# Design review: a nanobody against a Rhodoferax nucleotidyltransferase domain-containing protein

Target, a nucleotidyltransferase domain-containing protein from Rhodoferax: MKYGLPDHTVNQICAVLAQYPQVERAVLYGSRAKGNFKPGSDIDLTLHGLDLTQKLCNSIAEALDDLLLPYSIDLSVFAKLHHPELEAHIQRVGMVFFERDGRDL

Starting nanobody, numbered sequentially along the chain: EVQLVESGGGLVEAGGSLRLSCVASGLRISIANMAWFRQVPGQEREFVSHIRRRDGSTYYADSVKGRFTISRDNAKNAMYLQMNELKPDDTAVYYCAASYALYGPPGDADSYLFWGQGTQVTVSS

Backbone model:
């Protein structure tokens, strides 16, 4: 169990994210990062990366939905949030959910 | 290919009502972020209303709050905008917009990937 999610659920989501080299990191925020979630709480993820285009992000969202998990995944791009209070929340309580191996960067 | 087709626009007297429809194909609205925007010629598109993909939470621009209601029908793969107490200032082309992932704030037109052709709403005084 991580973030109130089964380990296989976390692994399935990370396996999808790993298929997209443009995704350098995904940060979990919201109730699951704060620890005040309910069983049906959303999975709020924000992506970091240099070439995260709109079409790519929509493709990733569709691939995550195709997993047919019993959770809603809210996907965003951190650099495009344009919401200072949300950005501050993510910086304060955000937890790294997925990070591409940075060795040899 | 994703298509969004708006309908239901027309001419109406001030104080009247209209219901706009947006029928989607190639996109599952049950898992999409959906929005209505409107545009007066020579101006940027203005946010009207948004329905959030996962929980169906609704948001409205202050200028339409209490008068307009956004909804969706997952079985028909359609989104609606019920517009009551219409004012001349509501005259615009109304656009349906959608994305699986928002590429920015829900009130920004640039956050949405897919767009319809628009339907004209004209409110006479």
């Amino acid at each position: 169990m991580k973030y109130g999610l089964p380990d296989h659920t976390v692994n399935q989501i990370c396996a999808v994210l790993a298929q997209y080299p443009q995704v350098e990191r995904a940060v979990l925020y919201g109730s699951r990062a704060k620890g005040n979630f309910k069983p049906g709480s959303d999975i709020d993820l924000t992506l970091h990366g240099l070439d995260l285009t709109q079409k790519l992000c929509n493709s990733i969202a569709e691939a995550l939905d195709d997993l047919l998990l019993p959770y809603s995944i809210d996907l965003s791009v951190f650099a495009k949030l344009h919401h200072p209070e949300l950005e501050a929340h993510i910086q304060r309580v955000g937890m790294v959910f997925f990070e591409r191996d940075g060795r040899d960067l | 290919e994703v298509q969004l087709v708006e309908s239901g626009g027309g001419l109406v007297e001030a104080g009247g009502s209209l219901r706009l429809s947006c029928v989607a194909s190639g996109l599952r609205i049950s898992i999409a972020n959906m929005a209505w925007f409107r545009q007066v010629p020579g101006q940027e598109r203005e946010f009207v209303s948004h329905i959030r993909r996962r929980d169906g939470s609704t948001y409205y621009a202050d200028s339409v709050k209490g008068r307009f209601t956004i909804s969706r029908d997952n079985a028909k793969n359609a989104m609606y905008l019920q517009m009551n107490e219409l004012k001349p200032d509501d005259t615009a082309v109304y656009y349906c917009a959608a994305s699986y992932a928002l590429y920015g704030p829900p009130g920004d037109a640039d956050s949405y990937l897919f767009w319809g052709q628009g339907t004209q709403v004209t409110v006479s005084s």

All structures and outcomes here are model predictions, not measurements, and real binding may differ.

## 1. A101N + Y112N

In the nanobody's CDR3, Ala101 lay against target Cys57 and hydrogen-bonded through its backbone to target Asn58, while Tyr112's backbone bonded to target Gln54. The predicted binding outlook was strongly negative. No reliable complex emerged; burying polar asparagine beside the cysteine may have been costly.

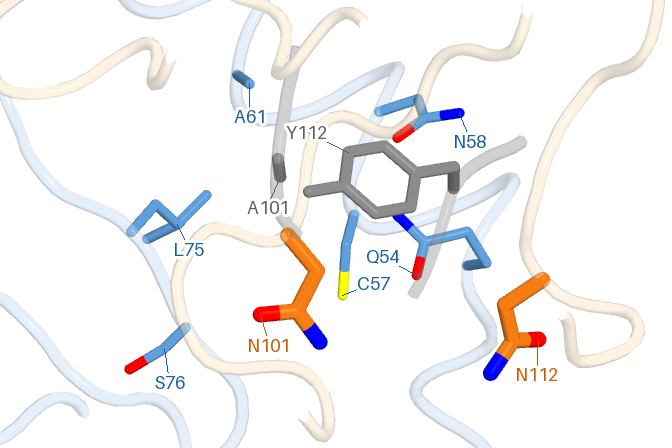
A101N + Y112N near target Gln54, Cys57 and Asn58, with old side chains gray, new ones orange and target residues blue. In every panel, a dashed line is a polar contact in that particular model; the text goes by what most predictions agree on, which may be fewer bonds.

## 2. R52S + S99L + L113G

CDR2's Arg52 formed salt bridges with target Asp42 and Asp74. In CDR3, Leu113 rested on target Gln54 and Asn58, which Ser99 only grazed. This mutant was expected to impair binding severely. The model could not place it, plausibly because charge pairing and packing were removed together.

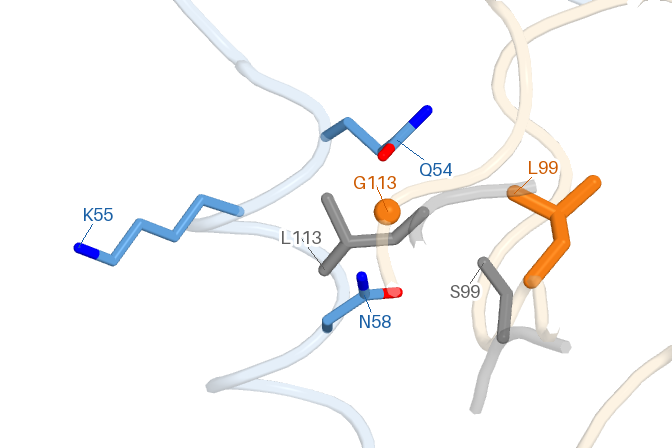
L113G and S99L near target Gln54, Lys55 and Asn58.

## 3. R53H + L102F

Arg53 in CDR2 paired with target Asp65, and Leu102 in CDR3 brushed target Leu75 and Ser76. The model suggested enhanced recognition, and this became the working design. Phe102 packed on target Asp74 and Ser76 and bonded backbone to backbone with Leu75 and Val77, a strand-like pairing that may explain the gain. His53 made little contact, but CDR1's Arg28 picked up salt bridges to target Glu62 and Asp65.

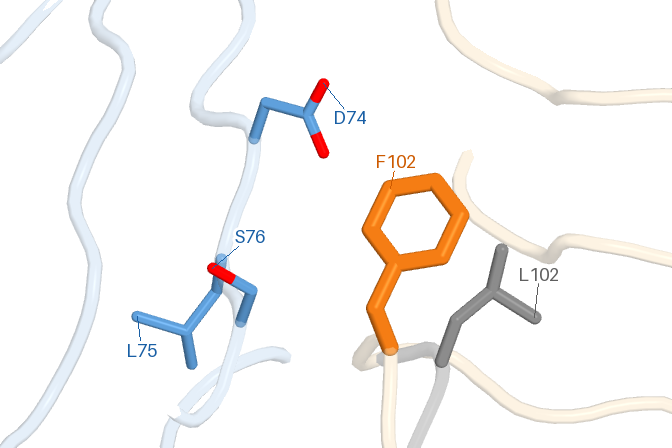
L102F beside target Asp74, Leu75 and Ser76.

## 4. I31N + A101V

CDR1's Ile31 leaned on target Asp65, and Ala101 on target Cys57 and Leu75. The computed outlook was negative. Asn31 hydrogen-bonded to Asp65 and Val101 touched more of the target, but Arg28 lost target Glu62. An exposed hydrogen bond may have been a poor trade for isoleucine's packing.

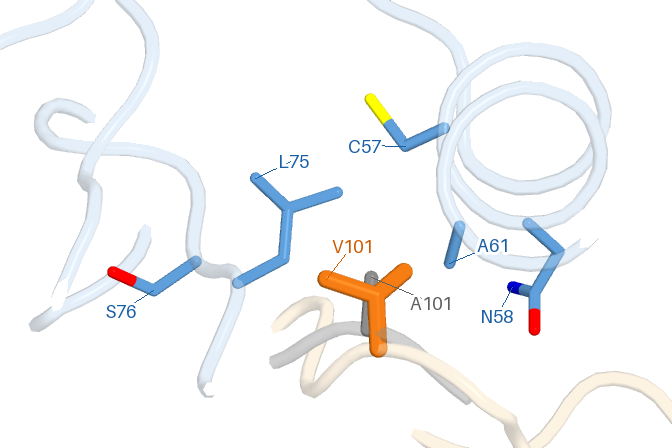
A101V among target Cys57, Asn58, Leu75 and Ser76.

## 5. G104I + L113F

In CDR3, Gly104 skimmed target Lys80 and His82, while Leu113 covered target Gln54, Lys55 and Asn58. Predicted binding fell steeply, leaving no trustworthy pose. The loop may need glycine's flexibility, which branched isoleucine would restrict.

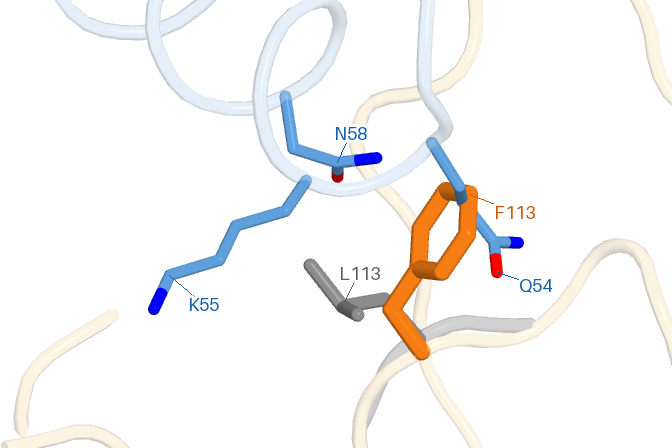
L113F near target Gln54, Lys55 and Asn58, with the mutant overlaid on the earlier pose.

## 6. R28T + R54S

Arg28 formed salt bridges with target Glu62, Asp65 and Asp66, as CDR2's Arg54 did with target Asp42, Asp44 and Asp74. The model suggested greatly hindered recognition and settled on no complex. Shedding positive charge at both acidic patches at once was a possible cause.

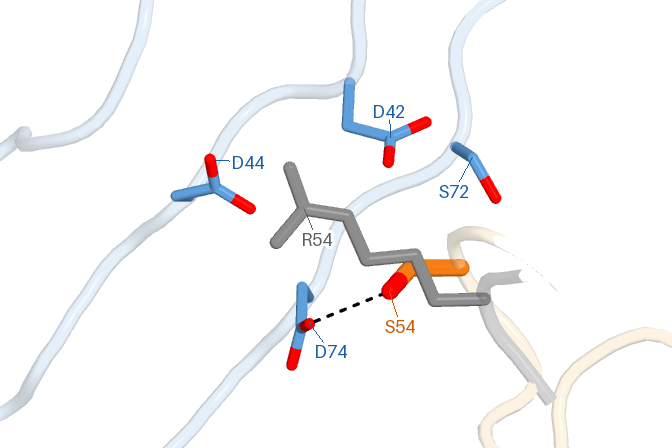
R54S near target Asp42, Asp44 and Asp74.

## 7. R54S + S99T + L113F

Arg54 faced the target's aspartate cluster, Ser99 hydrogen-bonded to target Asn58, and Leu113 lay across target Gln54, Lys55 and Asn58. The predicted outlook was positive, making this the working design. Ser54 hydrogen-bonded to target Asp42 and Asp74, His53 gained a bond to Asp74, and Thr99 and Phe113 kept their predecessors' contacts. With Arg52 supplying charge, a small hydrogen-bond donor apparently sufficed at 54. The result also cast suspicion on G104I and R28T in mutants 5 and 6.

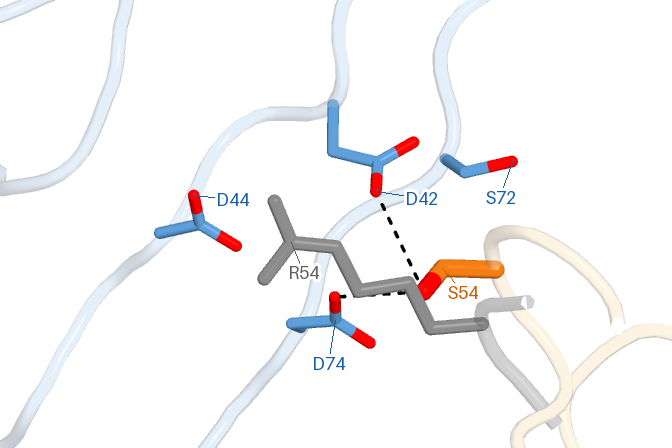
R54S beside target Asp42, Asp44, Ser72 and Asp74.

## 8. A101W + Y103H

Ala101 sat against target Cys57 and Leu75. CDR3's Tyr103 hydrogen-bonded to the backbone of target Leu52 and nestled among Leu52, Thr53, Gln54, Val77 and Lys80. The pair was expected to weaken binding greatly. Trp101 spread onto target Gln54, Val77 and Lys80, while His103 retained only Lys80. Tryptophan probably intruded on the tyrosine's site, which the shorter histidine could not fill.

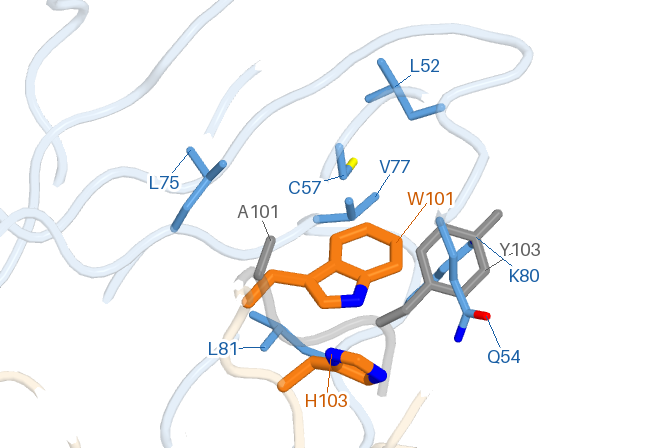
A101W + Y103H among target Leu52, Gln54, Cys57, Val77 and Lys80.

## 9. R28G + G104F + P105G

Arg28 engaged target Glu62, Asp65 and Asp66. In CDR3, Gly104 grazed target Lys80 and Pro105 rested on target His82. The model suggested far poorer recognition and offered no dependable pose. Lost salt bridges or a reshaped Gly-Pro segment could each have been responsible.

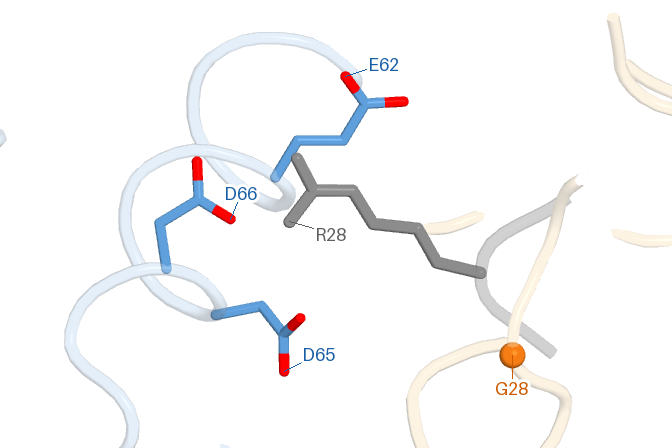
R28G near target Glu62, Asp65 and Asp66.

## 10. R28Q + Y100F + G104L

CDR3's Tyr100 packed along target Asn58, Ala61 and Glu62, with a backbone bond to Asn58. Arg28 held the same helix's acidic residues, and Gly104 lay near target Lys80. The computed outlook was very poor, with no credible complex. Neutral glutamine cannot form salt bridges and leucine may have strained the loop, so the tyrosine hydroxyl's importance remained unclear.

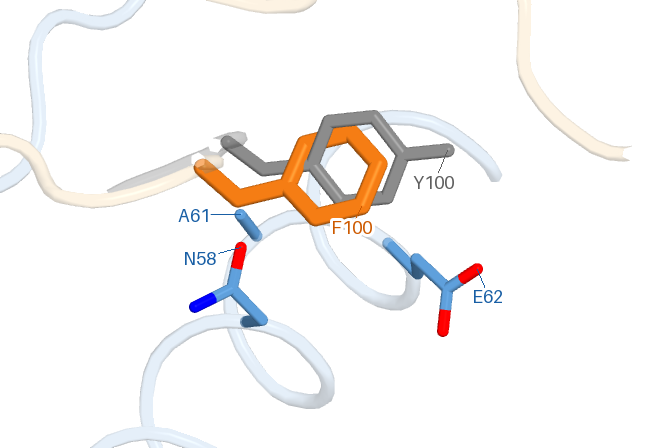
Y100F near target Asn58, Ala61 and Glu62, with the mutant overlaid on the earlier pose.

## 11. R28T + Y103P

Arg28 paired with the target's acidic helix, and Tyr103 filled the site between target Leu52 and Lys80. These mutations were predicted to damage binding heavily. The pose became uncertain, presumably because threonine lacks the charge and proline lacks both the aromatic ring and the hydroxyl.

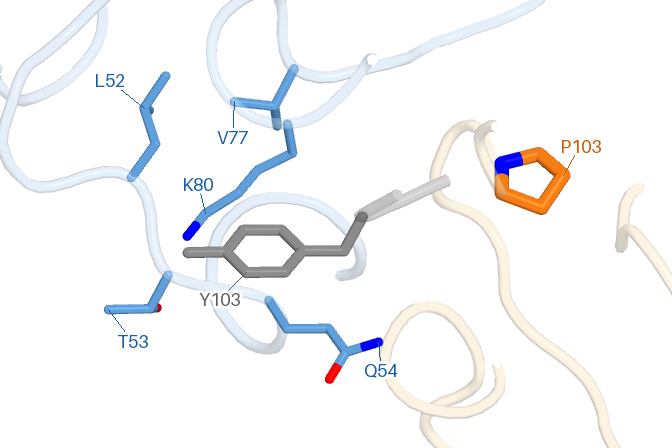
Y103P near target Leu52, Gln54, Val77 and Lys80, with the mutant overlaid on the earlier pose.

## 12. G104R + P105K

Gly104 lightly touched target Lys80, and Pro105 lay on target His82. The model suggested much weaker recognition. Arg104 only skimmed target Lys80, Leu81 and His82, and Lys105 met His83 instead. Tyr103 lost target Leu52 and Val77, suggesting that the altered loop had unseated it.

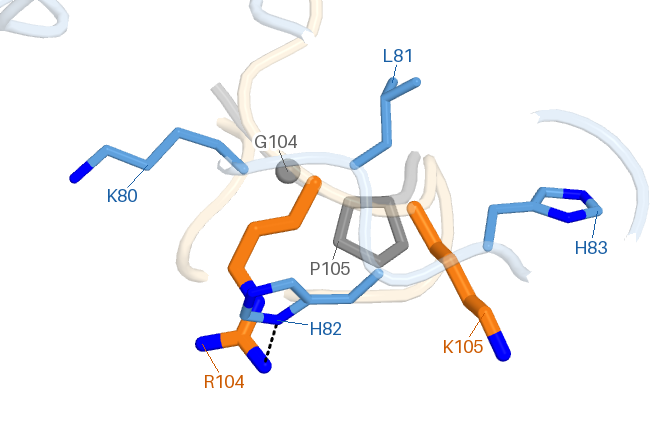
G104R + P105K beside target Lys80, Leu81, His82 and His83.

## 13. T99Q + A101V

Thr99 and the backbone of Ala101 hydrogen-bonded to target Asn58, and the alanine's methyl group touched target Cys57 and Leu75. The predicted outlook was favorable, and this became the working design. Gln99 made no lasting contact, but Val101 added target Ser76, Phe102 regained it, and Ile31 reached target Ala61. Snugger packing perhaps outweighed the hydrogen bonds lost to Asn58. Since A101V also appeared in mutant 4, its effect may depend on its companions.

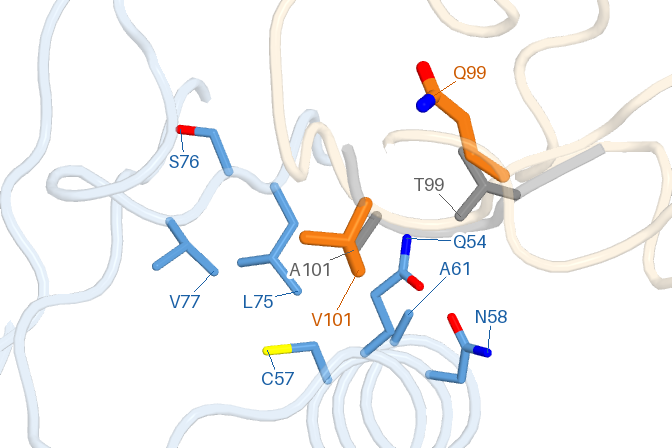
T99Q + A101V among target Cys57, Asn58, Leu75 and Ser76.

## 14. S30T + G104S

CDR1's Ser30 brushed target Asp65, and Gly104 brushed target Lys80 and Leu81. The mutant was expected to bind much less well. Thr30 made no persistent contact, while Ser104 gained a backbone bond to target Leu81 and packed on His83. However, Tyr103 stopped packing on target Leu52 and His53 lost its bond to the backbone of target Ile73, so even serine may have shifted the loop.

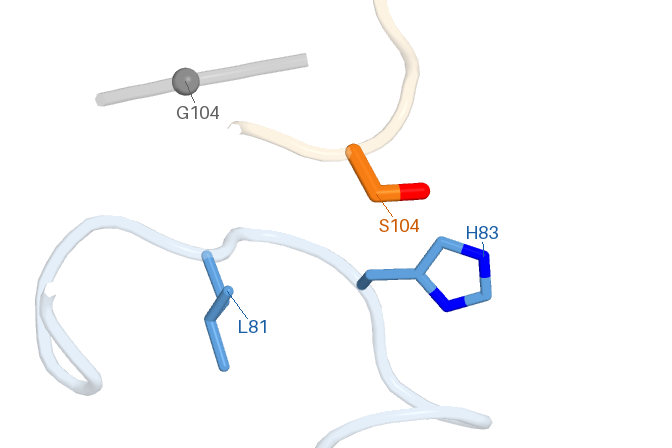
G104S beside target Leu81 and His83, with the previous binder overlaid on the new pose.

## 15. Y100L + P105R

Tyr100 covered target Asn58, Ala61 and Glu62, and Pro105 met target His82. The model suggested sharply reduced recognition. Leu100 kept the same partners, but Arg105 scarcely reached His82 and Arg28 lost target Glu62 and Asp66. A smaller side chain at 100 may have supported Arg28 less well, or the loop may have missed proline's rigidity.

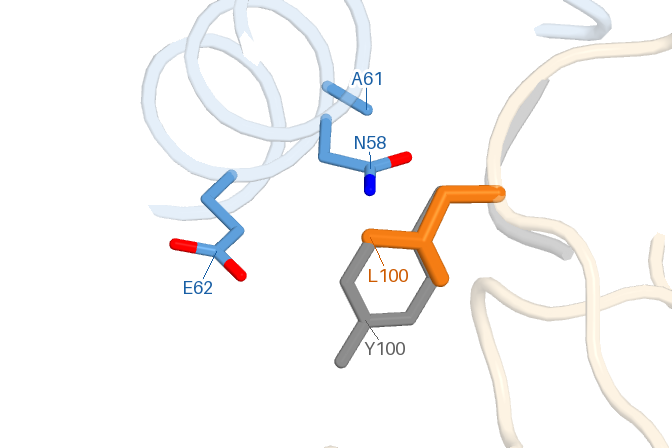
Y100L against target Asn58, Ala61 and Glu62.

## 16. D110P + Y112V + F114M

Late in CDR3, Asp110 and Tyr112 just reached target Gln54, and Phe114 just reached target Asn58. The computed outlook was strongly negative, with no reliable pose. Such light contacts did not explain the drop; these residues may support the loop's own fold.

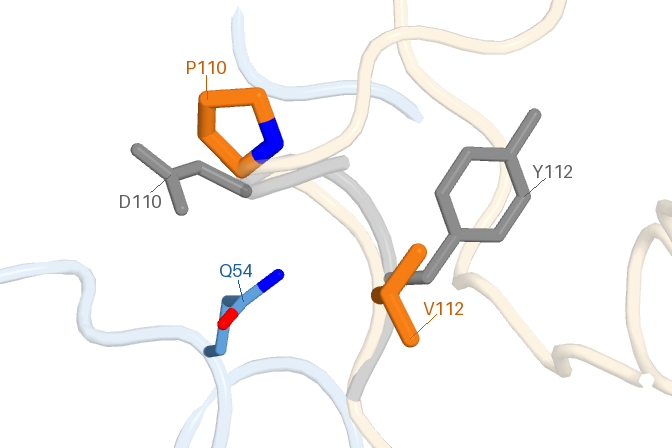
D110P and Y112V near target Gln54, with the mutant overlaid on the earlier pose.

## 17. D55G + Y103R + S111D

CDR2's Asp55 sat near the like-charged target Asp42. Tyr103 occupied its site by target Leu52, and the backbone of CDR3's Ser111 bonded to target Gln54. Predicted binding deteriorated greatly. Gly55 and Asp111 made no stable contact, while Arg103 packed only on Gln54 and brought positive charge close to target Lys80. Losing the tyrosine probably outweighed any relief near Asp42.

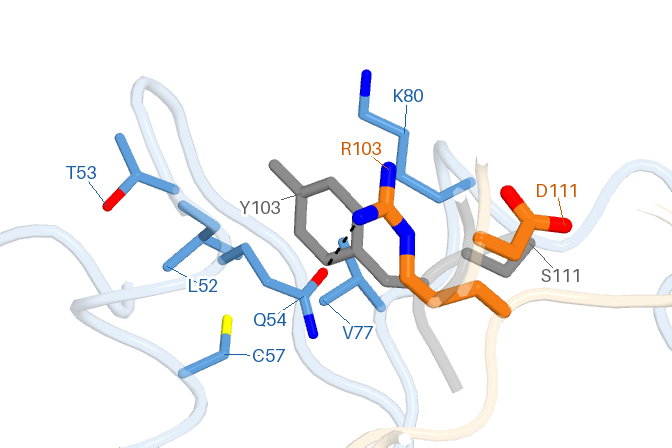
Y103R and S111D near target Leu52, Gln54, Val77 and Lys80.

## 18. R52H + V101F

Arg52 formed salt bridges with target Asp42, Asp44 and Asp74, and Val101 fitted against target Cys57, Leu75 and Ser76. The model suggested badly hindered recognition. His52 held only Asp74, while Phe101 extended to target Leu47, Ala61 and Val77. The extra packing apparently could not replace the salt bridges, or the ring was itself too bulky.

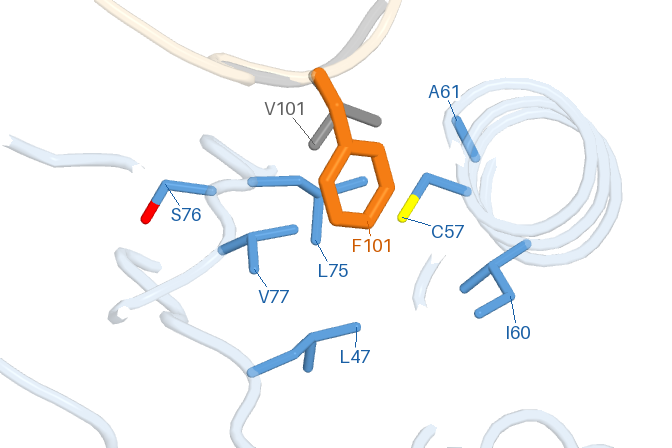
V101F among target Leu47, Cys57, Ala61, Leu75 and Val77.

## The final design

Mutant 13 was the best overall, with a confidently modelled interface and far better predicted binding than the start. It carried R53H + R54S + S99Q + A101V + L102F + L113F.

Final sequence: EVQLVESGGGLVEAGGSLRLSCVASGLRISIANMAWFRQVPGQEREFVSHIRHSDGSTYYADSVKGRFTISRDNAKNAMYLQMNELKPDDTAVYYCAAQYVFYGPPGDADSYFFWGQGTQVTVSS

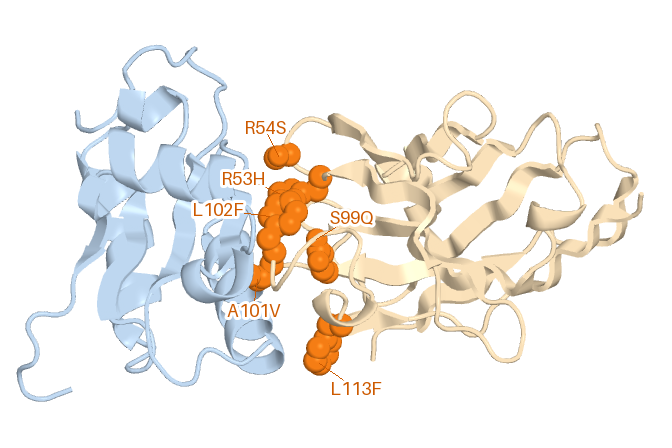
The final complex, with the target pale blue, the binder pale orange and side chains that differ from the start shown as orange spheres.

## What the predictions favor

Mutations always came in groups, so preferences at single positions are inferences. The predictions favor a binder with arginine at each acidic patch: Arg28 against target Asp65 and Asp66, and Arg52 against target Asp42, Asp44 and Asp74. Beside Arg52, the hydrogen-bonding His53 and Ser54 were enough.

Between those patches, they favor a closely fitted CDR3. Tyr100 lay along the target helix, a small nonpolar residue at 101 met target Cys57 and Leu75, and Phe102 paired its backbone with the target strand. Tyr103 supplied a ring for packing and a hydrogen bond to target Leu52. Hydrophobic side chains also suited position 31, by target Ala61, and position 113, over target Gln54 and Lys55.

The predictions argue against replacing Arg28, Arg52, Tyr103, Gly104 or Pro105, placing a large aromatic at 101, or rebuilding the lightly contacting end of CDR3. Every mutant that did so fared far worse, even when it made new contacts.